# Mutating a nanobody against the bacterial peroxiredoxin Bcp

A tyrosine on a loop between two strands, with a methionine just before it, is the most distinctive residue of this site on the putative bacterial peroxiredoxin Bcp. The site also takes in the start of a helix and neighbouring loops that carry several basic residues. The binder was a 119-residue nanobody, numbered here sequentially rather than by an antibody scheme.

Target sequence: MNKIKAGDKAPIFNAKNQDNKDISLYSFGNKTIILYFYPKDMTKGCTIENKEFSELIKEFDILDAVIIGISPDSIESHKKFITKENLKQMLISDSTKEIANSYGVWVEKSMYGRKYMGILRSTFIIKDGIIKEAFYNVKSSGHAEKILNMLKNF

Starting nanobody: QVQLQESGGGLVQAGGSLRLSCAASGSNFRLQNVGWYRQAPGKLRELVAAILSNGIINYADSVKGRFTISRDNAKNTVYLQMNSLKAEDTAVYYCNAIDTDDGDLEEYWGQGTQVTVSS

Computed backbone of the complex, before any changes:
């Protein structure tokens, strides 16, 4: 199967957010969804990425965009992470990795001949159930601003 | 900004020994997962030895029992002790480091050090 790309139907998802509320692809009406996958709460790079999205949340809101972070961490971990770093965006829990797998970002990695599975840091821009853009293997620093600037050109 | 530097290469007689060092300089980069590769003329680069952050060590079959990889955390340095050297160990040896702190795989390479084993 080819990687998800612009024009593809966004895989449907349903997950609990940090407040134990059910969140789905359809929870946000006609708003643009910025869905970003990151590996793990409270690590250095993931903290940078999440804080940078949080700092820009009002600018995304002006563009009618909802920011949703997703990782395999538990609801409880997400709540703690939000509280510790004063994050403003929603985080959803993908403990089974089913959502990451449906988006093609639960991938095999290799280190010195040893295979393991991990989250590929990525971001998807979704509107009306359709992928508008997909970004794979993204850097933690500077990424949120790149997405914001891209969205301004829609 | 992260620089890996290999040292300790050179010319040595068959049966002799060399100790290679890989050190990281600049910033706060800590060596966690380190592999030594080698590339002989006309051959593909091959993994020789690796030491992972969790303490697991791997060796290529061709060097097992002769090479020992080790770490000095205080010096932020990884060593490859090469004993009972053979002509077929002649190659450029490269240090590779992988940073997995965030679940990403960021890879760094040194420039290599020449090891030449004369018969």
């Amino acid at each position: 199967m080819n990687k998800i790309k612009a024009g593809d139907k966004a895989p449907i998802f349903n997950a609990k957010n940090q407040d134990n509320k059910d969140i789905s692809l359809y929870s946000f009406g006609n708003k643009t969804i910025i869905l970003y996958f990151y590996p793990k709460d409270m690590t250095k790079g993931c903290t940078i990425e999440n804080k940078e999205f949080s700092e820009l949340i009002k600018e995304f809101d002006i563009l009618d965009a909802v920011i949703i972070g997703i990782s395999p961490d538990s609801i409880e971990s997400h709540k703690k992470f939000i509280t510790k770093e004063n994050l403003k965006q929603m985080l959803i829990s993908d403990s089974t990795k089913e959502i990451a797998n449906s988006y093609g970002v639960w991938v095999e990695k290799s280190m010195y001949g040893r295979k393991y599975m991990g989250i590929l840091r990525s971001t998807f821009i979704i509107k009306d159930g359709i992928i508008k853009e997909a970004f794979y293997n993204v850097k933690s620093s500077g990424h949120a601003e790149k997405i914001l600037n891209m969205l301004k050109n829609f | 900004q992260v620089q890996l530097q290999e040292s300790g290469g050179g010319l040595v007689q068959a049966g002799g020994s060399l100790r290679l060092s890989c050190a990281a300089s600049g910033s706060n980069f800590r060596l966690q997962n380190v592999g030594w590769y080698r590339q002989a003329p006309g051959k593909l680069r091959e993994l020789v030895a690796a030491i992972l952050s969790n303490g697991i060590i791997n060796y290529a079959d061709s060097v097992k029992g002769r090479f020992t990889i080790s770490r000095d955390n205080a010096k932020n340095t990884v060593y490859l002790q090469m004993n009972s050297l053979k002509a077929e160990d002649t190659a450029v040896y490269y240090c590779n480091a992988i940073d997995t702190d965030d679940g990403d795989l960021e890879e760094y390479w040194g420039q290599g050090t020449q090891v030449t084993v004369s018969s």

Nothing was measured in the lab: all structures and effects on binding are computational predictions. Each variant was built from, and compared with, the best design up to that point, called the baseline.

## Leu52Phe

The first mutation replaced the nanobody's Leu52, in CDR2. The starting design could not be placed reliably on the target, so the leucine had no contacts to assign.

The variant was predicted to bind more tightly and became the baseline. Phe52 lay against target Met111, Tyr112 and Arg114. A flat aromatic ring probably suited this patch, since it can pair with a methionine, another ring and the face of an arginine.

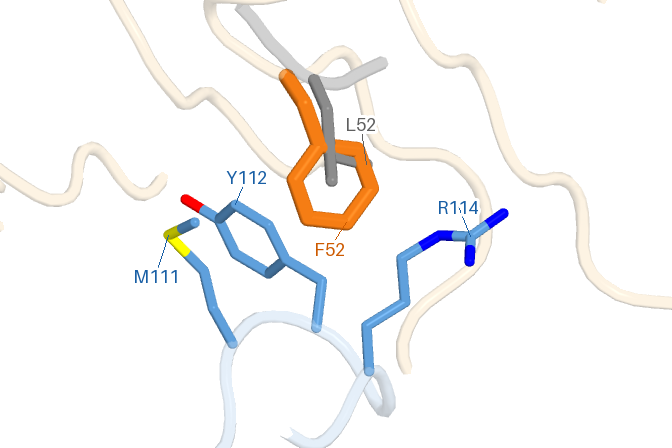
Leu52Phe beside target Met111, Tyr112 and Arg114, with the old side chain in gray, the new one in orange and target residues in blue. Dashes in these pictures mark polar contacts in a single prediction; a bond that most other predictions lack is treated as absent in the text.

## Thr100Asn

In CDR3, Thr100 rested against target Met111. Changing it to asparagine was predicted to improve binding, and the mutation was kept.

Asn100 touched the same methionine, while the nanobody's Asp102 lost hydrogen bonds to target Thr43 and the Cys46 backbone. These contacts did not explain the gain.

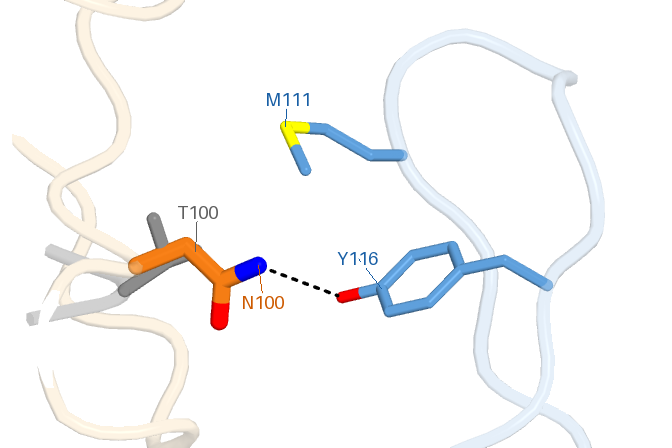
Thr100Asn with target Met111 and Tyr116.

## Gln32Asn

This mutation shortened Gln32, a CDR1 residue with no consistent target contact. Predicted binding was essentially unchanged, so the baseline kept its glutamine. Asn32 did not engage the target either, which probably left little to distinguish the two amides.

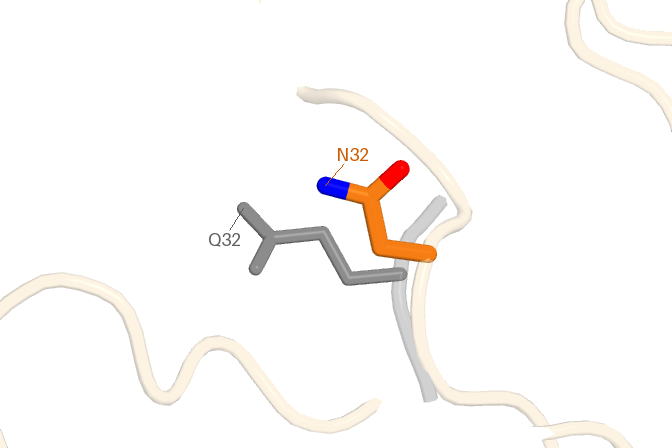
Gln32Asn, with no target residue near enough to be shown.

## Glu106Tyr

Glu106 in CDR3 made no lasting contact with the target. With tyrosine in its place, the nanobody was predicted to bind more weakly, and the variant was dropped. The ring found no partner in this pose, and the contacts gave no clear reason for the decline.

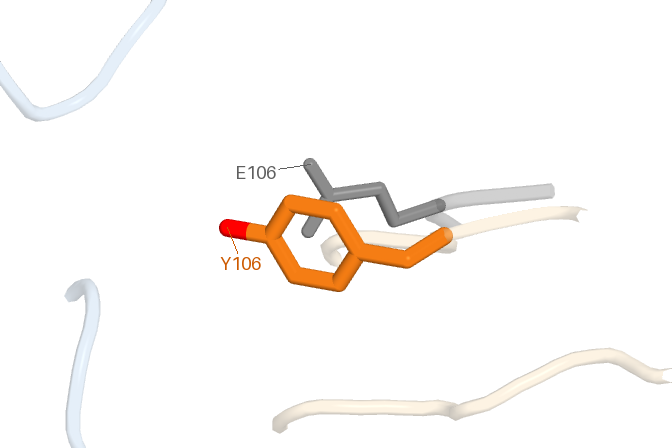
Glu106Tyr, with no target residue within drawing range.

## Asp101Glu, Asp102Leu and Leu105Lys

Three CDR3 residues changed together. Asp101 had grazed target Thr43 and Lys44, and Leu105 had brushed Ser110 and Tyr116. Asp102 had leaned on target Thr43 and Gly45, hydrogen-bonded to the Gly45 backbone, and held Arg121 through a salt bridge and a backbone hydrogen bond.

The combination was predicted to impair binding severely and was discarded. No reliable pose remained. Leucine cannot form a salt bridge, which makes position 102 a plausible cause, though the other mutations may have contributed.

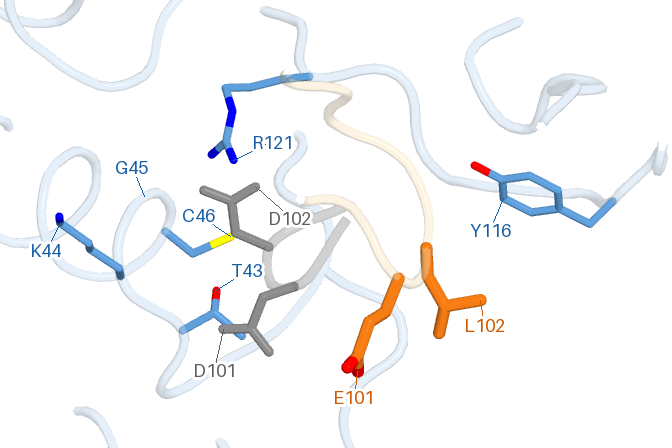
Asp102Leu and Asp101Glu overlaid on the baseline pose, near target Thr43, Lys44, Gly45 and Arg121.

## Asn33His, Gly35Leu and Asp101Gly

In CDR1, Asn33 lay against target Met111, and both it and Gly35 made backbone hydrogen bonds to Tyr112. Asp101 in CDR3 only skimmed target Thr43 and Lys44.

Mutating all three gave much weaker predicted binding, and the baseline stood. The model could no longer settle on a complex. Larger side chains at 33 and 35 may have crowded the target tyrosine, but neither was tested alone.

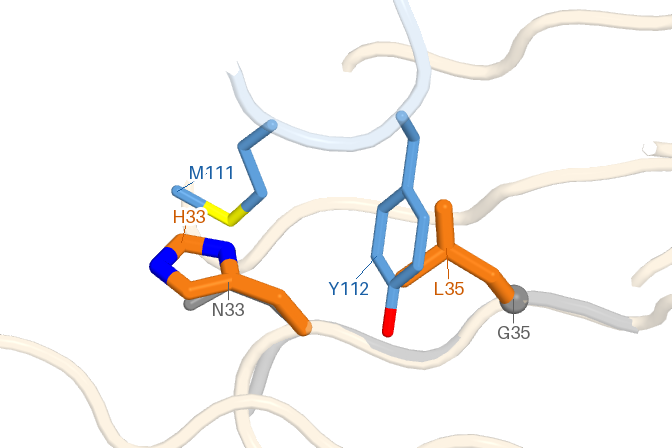
Asn33His and Gly35Leu overlaid on the baseline pose, beside target Met111 and Tyr112.

## Val34Glu, Ala50Leu and Gly103Arg

This variant altered one residue in each CDR. Val34 lightly touched target Tyr112, Ala50 sat against that same tyrosine, and the backbone of Gly103 hydrogen-bonded to target Lys109.

It was predicted to bind far more weakly and was set aside, with no dependable pose to inspect. Leucine might have filled the space Tyr112 needed, glutamate might have disturbed the nanobody's core, or arginine might have been repelled by the basic surface. The variant could not separate these possibilities.

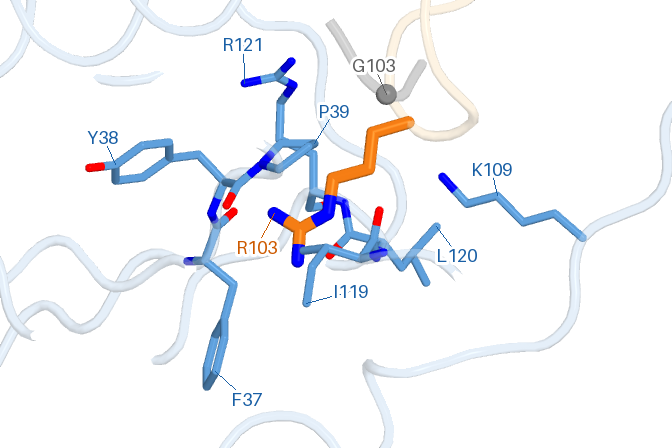
Gly103Arg overlaid on the baseline pose, among target residues including Pro39, Lys109 and Arg121.

## Ile57Thr, Asn100Thr and Glu106Lys

Of these nanobody residues, only Asn100 had a persistent contact, with target Met111. Ile57 in CDR2 and Glu106 in CDR3 had none. Together the mutations were predicted to impair binding, so they were not carried forward.

None of the new residues held a target contact. The nanobody's Asn58 gained a hydrogen bond to the Tyr112 backbone, but Asp102 let go of target Gly45, and Gly103 lost its bond to Lys109. The result agreed with the earlier preference for asparagine at 100, without isolating it.

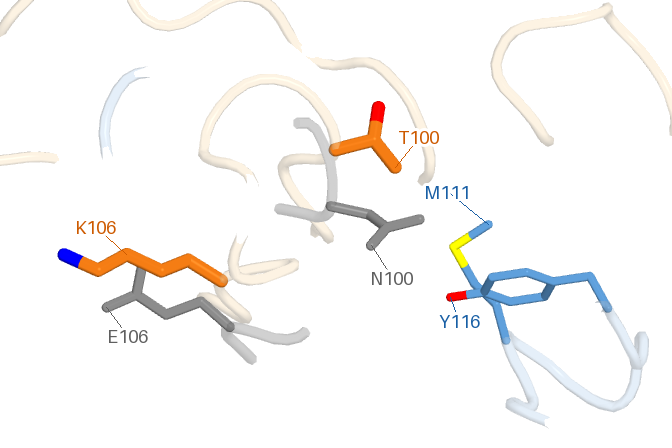
Asn100Thr and Glu106Lys, shown with target Met111 and Tyr116.

## Asp104Met

Asp104 in CDR3 formed a salt bridge with target Arg121. Substituting methionine was predicted to impair binding sharply, and the aspartate stayed.

Met104 lay along target Lys139 instead. Nonpolar contact with a lysine was apparently a poor exchange for a charge pair.

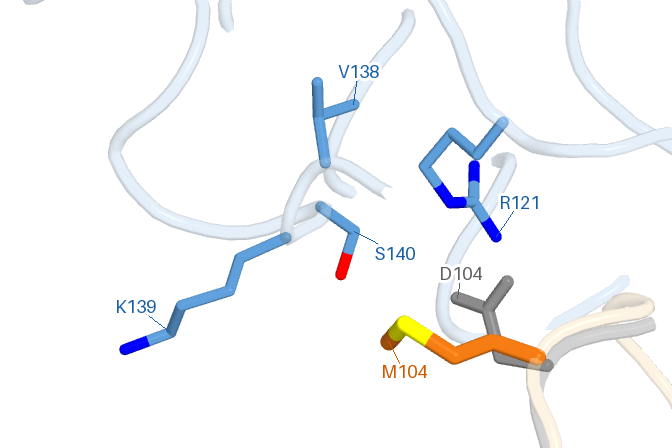
Asp104Met near target Arg121, Val138, Lys139 and Ser140.

## Gly103Ala, Leu105Gln and Glu106Tyr

These mutations all fell late in CDR3. Gly103 had its backbone bond to target Lys109, Leu105 just reached Ser110 and Tyr116, and Glu106 had no regular partner.

The triple variant was predicted to bind more tightly and became the new baseline. The pose shifted: Ala103 met target Asn137 and Lys139, while Tyr106 settled against Lys44, Gly45 and Ile48 and hydrogen-bonded to Ser140. Gln105 kept no contact. In CDR1, Phe29 now touched target Lys44, and Gln32 touched Thr43 and hydrogen-bonded to Lys40. Asp102 released target Gly45.

Glu106Tyr alone had been unfavorable, so its value, if any, seemed to depend on the accompanying mutations. They may have reshaped the loop so that the ring could reach the target helix.

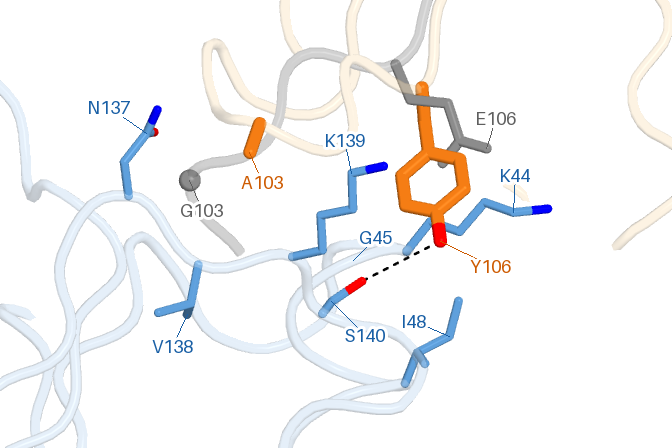
Glu106Tyr and Gly103Ala, with the previous nanobody overlaid on the new pose, near target Lys44, Gly45, Ile48, Asn137, Lys139 and Ser140.

## Phe52Trp, Asp102Asn and Asp104Glu

In this baseline, Phe52 contacted target Met111, Tyr112, Arg114 and Tyr116, and Asp102 formed a salt bridge with Arg121. Asp104 nestled against target Lys139 and Ser140, hydrogen-bonding to the serine's side chain and backbone.

Though chemically conservative, the three mutations were predicted to weaken binding greatly and were rejected. The pose moved, and Phe29 and Gln32 lost their contacts. Trp52 no longer touched target Tyr112, Asn102 traded the salt bridge for contact with Lys109, and Glu104 engaged nothing consistently. Size and charge may both have mattered.

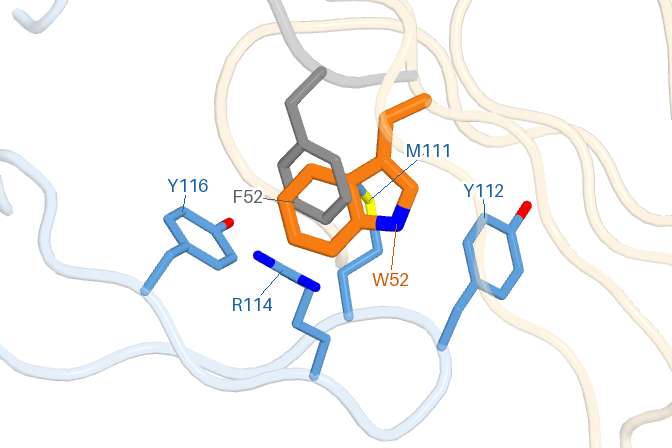
Phe52Trp beside target Met111, Tyr112, Arg114 and Tyr116.

## Asn58Ile, Ala103Gly and Asp104Pro

Asn58 in CDR2 hydrogen-bonded to the backbone of target Tyr112. In CDR3, Ala103 touched target Asn137 and Lys139, and Asp104 held Lys139 and Ser140. Much weaker binding was predicted for this variant, leaving the baseline in place.

Ile58 touched Tyr112 without the hydrogen bond, and Gly103 and Pro104 only skimmed the target around Asn137 and Val138. In the shifted pose, Asp101 gained hydrogen bonds to target Lys44, Gly45 and Arg121, but Phe29 and Gln32 disengaged. Losing two hydrogen-bonding side chains probably contributed.

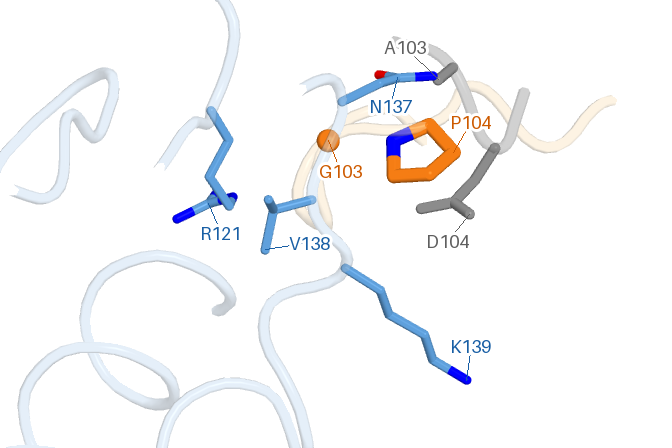
Asp104Pro and Ala103Gly, with the previous nanobody overlaid on the variant's pose, near target Arg121, Asn137, Val138 and Lys139.

## Phe52Ile

Here the only mutation was at Phe52, whose ring spanned target Met111, Tyr112, Arg114 and Tyr116. Isoleucine was predicted to impair binding severely, so phenylalanine was retained.

Ile52 kept only Met111 and Tyr116. Phe29 also lost target Lys44, and Gln32 lost Thr43 and exchanged its Lys40 hydrogen bond for simple contact. Taken with the starting leucine, this suggested that a branched aliphatic side chain could not cover the patch as the ring did.

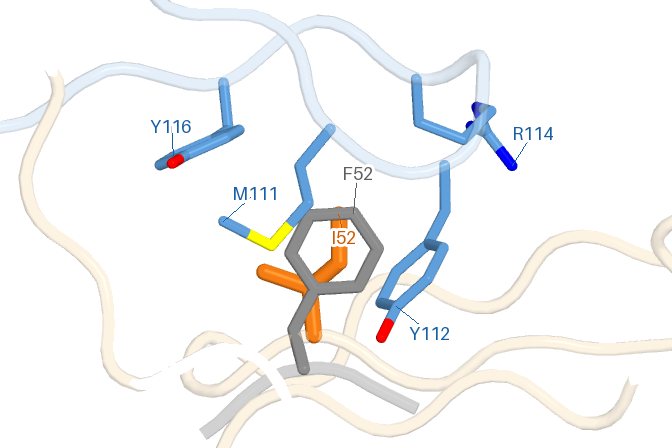
Phe52Ile with target Met111, Tyr112, Arg114 and Tyr116.

## Asn100Asp

By now the nanobody's Asn100 sat against target Pro39 and hydrogen-bonded to Thr43. With the similarly shaped aspartate, the design was predicted to bind far more weakly and was abandoned.

Asp100 only brushed target Thr43 and Met111. Asp101 gained a salt bridge with target Lys109, but Phe29 lost Lys44, and the hydrogen bonds from Gln32 to Lys40 and from Ile57 to Arg114 disappeared. The position probably favored a neutral amide, which can donate hydrogen bonds as aspartate cannot and reaches farther than threonine.

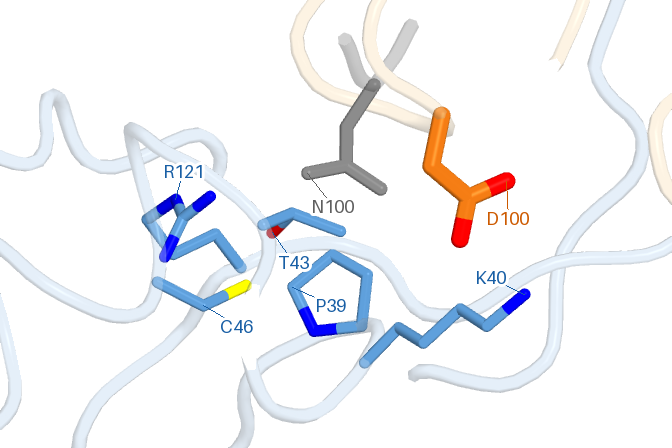
Asn100Asp among target Pro39, Lys40, Thr43, Cys46 and Arg121.

## Asp101Gln

Asp101 in CDR3 hydrogen-bonded to target Lys109 through its own backbone. Glutamine made no appreciable difference to predicted binding, and the baseline was left alone.

Gln101 preserved that bond, which likely explains the tolerance. Elsewhere, Asn100 gained close contact with target Thr43, and Ile56 lost its contact with Arg114.

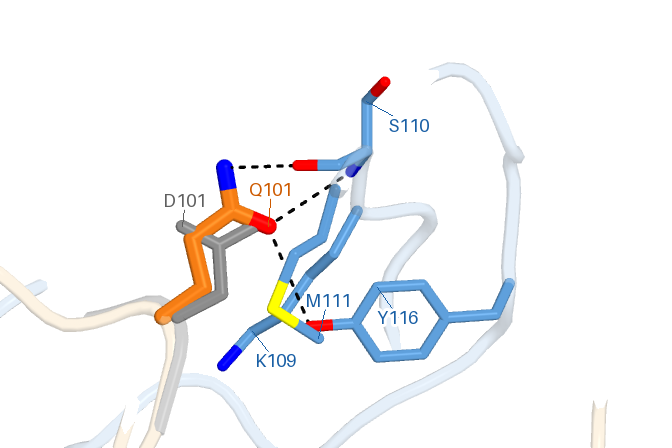
Asp101Gln near target Lys109, Ser110, Met111 and Tyr116.

## Asn33Ile, Ile98Glu and Asp99Thr

Asn33 in CDR1 and Ile98 in CDR3 both engaged target Met111 and Tyr112. Asp99 lay against target Thr43 and Lys44 and hydrogen-bonded to the backbones of Lys44 and Gly45.

Replacing the three was predicted to impair binding drastically, and the variant was not kept. It had no trustworthy pose. A charge beside the nonpolar methionine, or loss of the aspartate at the helix start, could each have been costly, but no single cause was isolated.

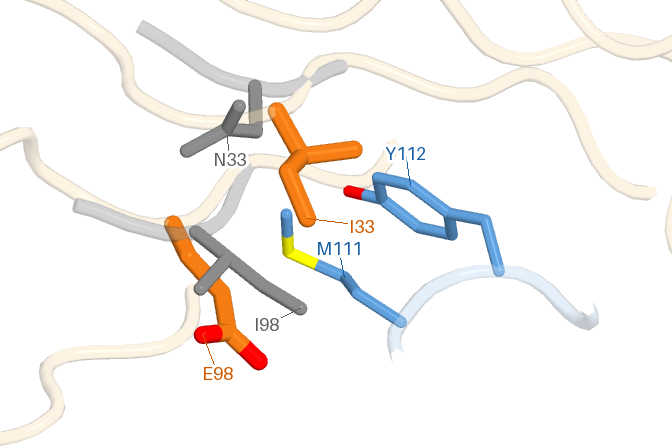
Asn33Ile and Ile98Glu overlaid on the baseline pose, beside target Met111 and Tyr112.

## What the predictions favor at this site

The best design carried Leu52Phe, Thr100Asn, Gly103Ala, Leu105Gln and Glu106Tyr. It was predicted to bind far more tightly than the starting nanobody, although confidence in its modelled interface was only moderate.

Final nanobody: QVQLQESGGGLVQAGGSLRLSCAASGSNFRLQNVGWYRQAPGKLRELVAAIFSNGIINYADSVKGRFTISRDNAKNTVYLQMNSLKAEDTAVYYCNAIDNDDADQYEYWGQGTQVTVSS

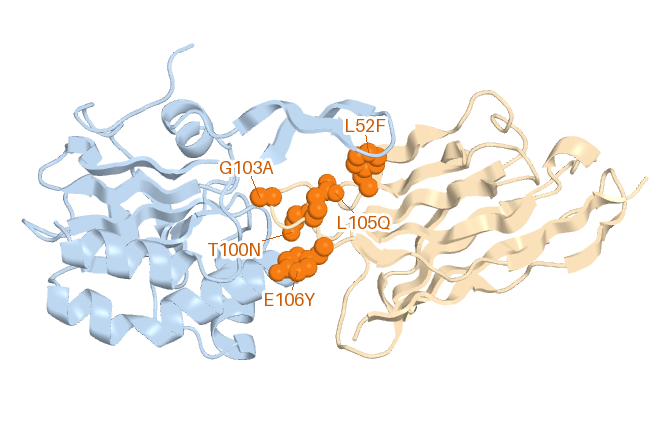
The final complex, with the target in pale blue, the nanobody in pale orange and the mutated side chains as orange spheres.

The predictions favored enclosing target Tyr112. Nanobody Tyr37, Leu47, Ala50, Phe52, Asn96 and Ile98 surrounded it, while Asn33, Gly35, Asn58 and Asn96 supplied hydrogen bonds. The clearest preference was for phenylalanine at 52 over leucine or isoleucine. Small residues at 35 and 50 and a nonpolar one at 98 looked worth preserving, though that evidence came only from combined mutations.

In CDR3, the models favored precisely placed polar groups: Asp99 at the start of the target helix, neutral Asn100 at Thr43, Asp102 at Arg121 and Asp104 at Ser140. Of these, only 100 and 104 were tested singly. Position 101, which bonded through its backbone, tolerated glutamine. Tyr106 was favored only in company with Ala103 and Gln105.

By these predictions, a binder should avoid aliphatic residues at 52, a negative charge at 100, loss of the aspartate at 104, and probably any crowding of target Tyr112.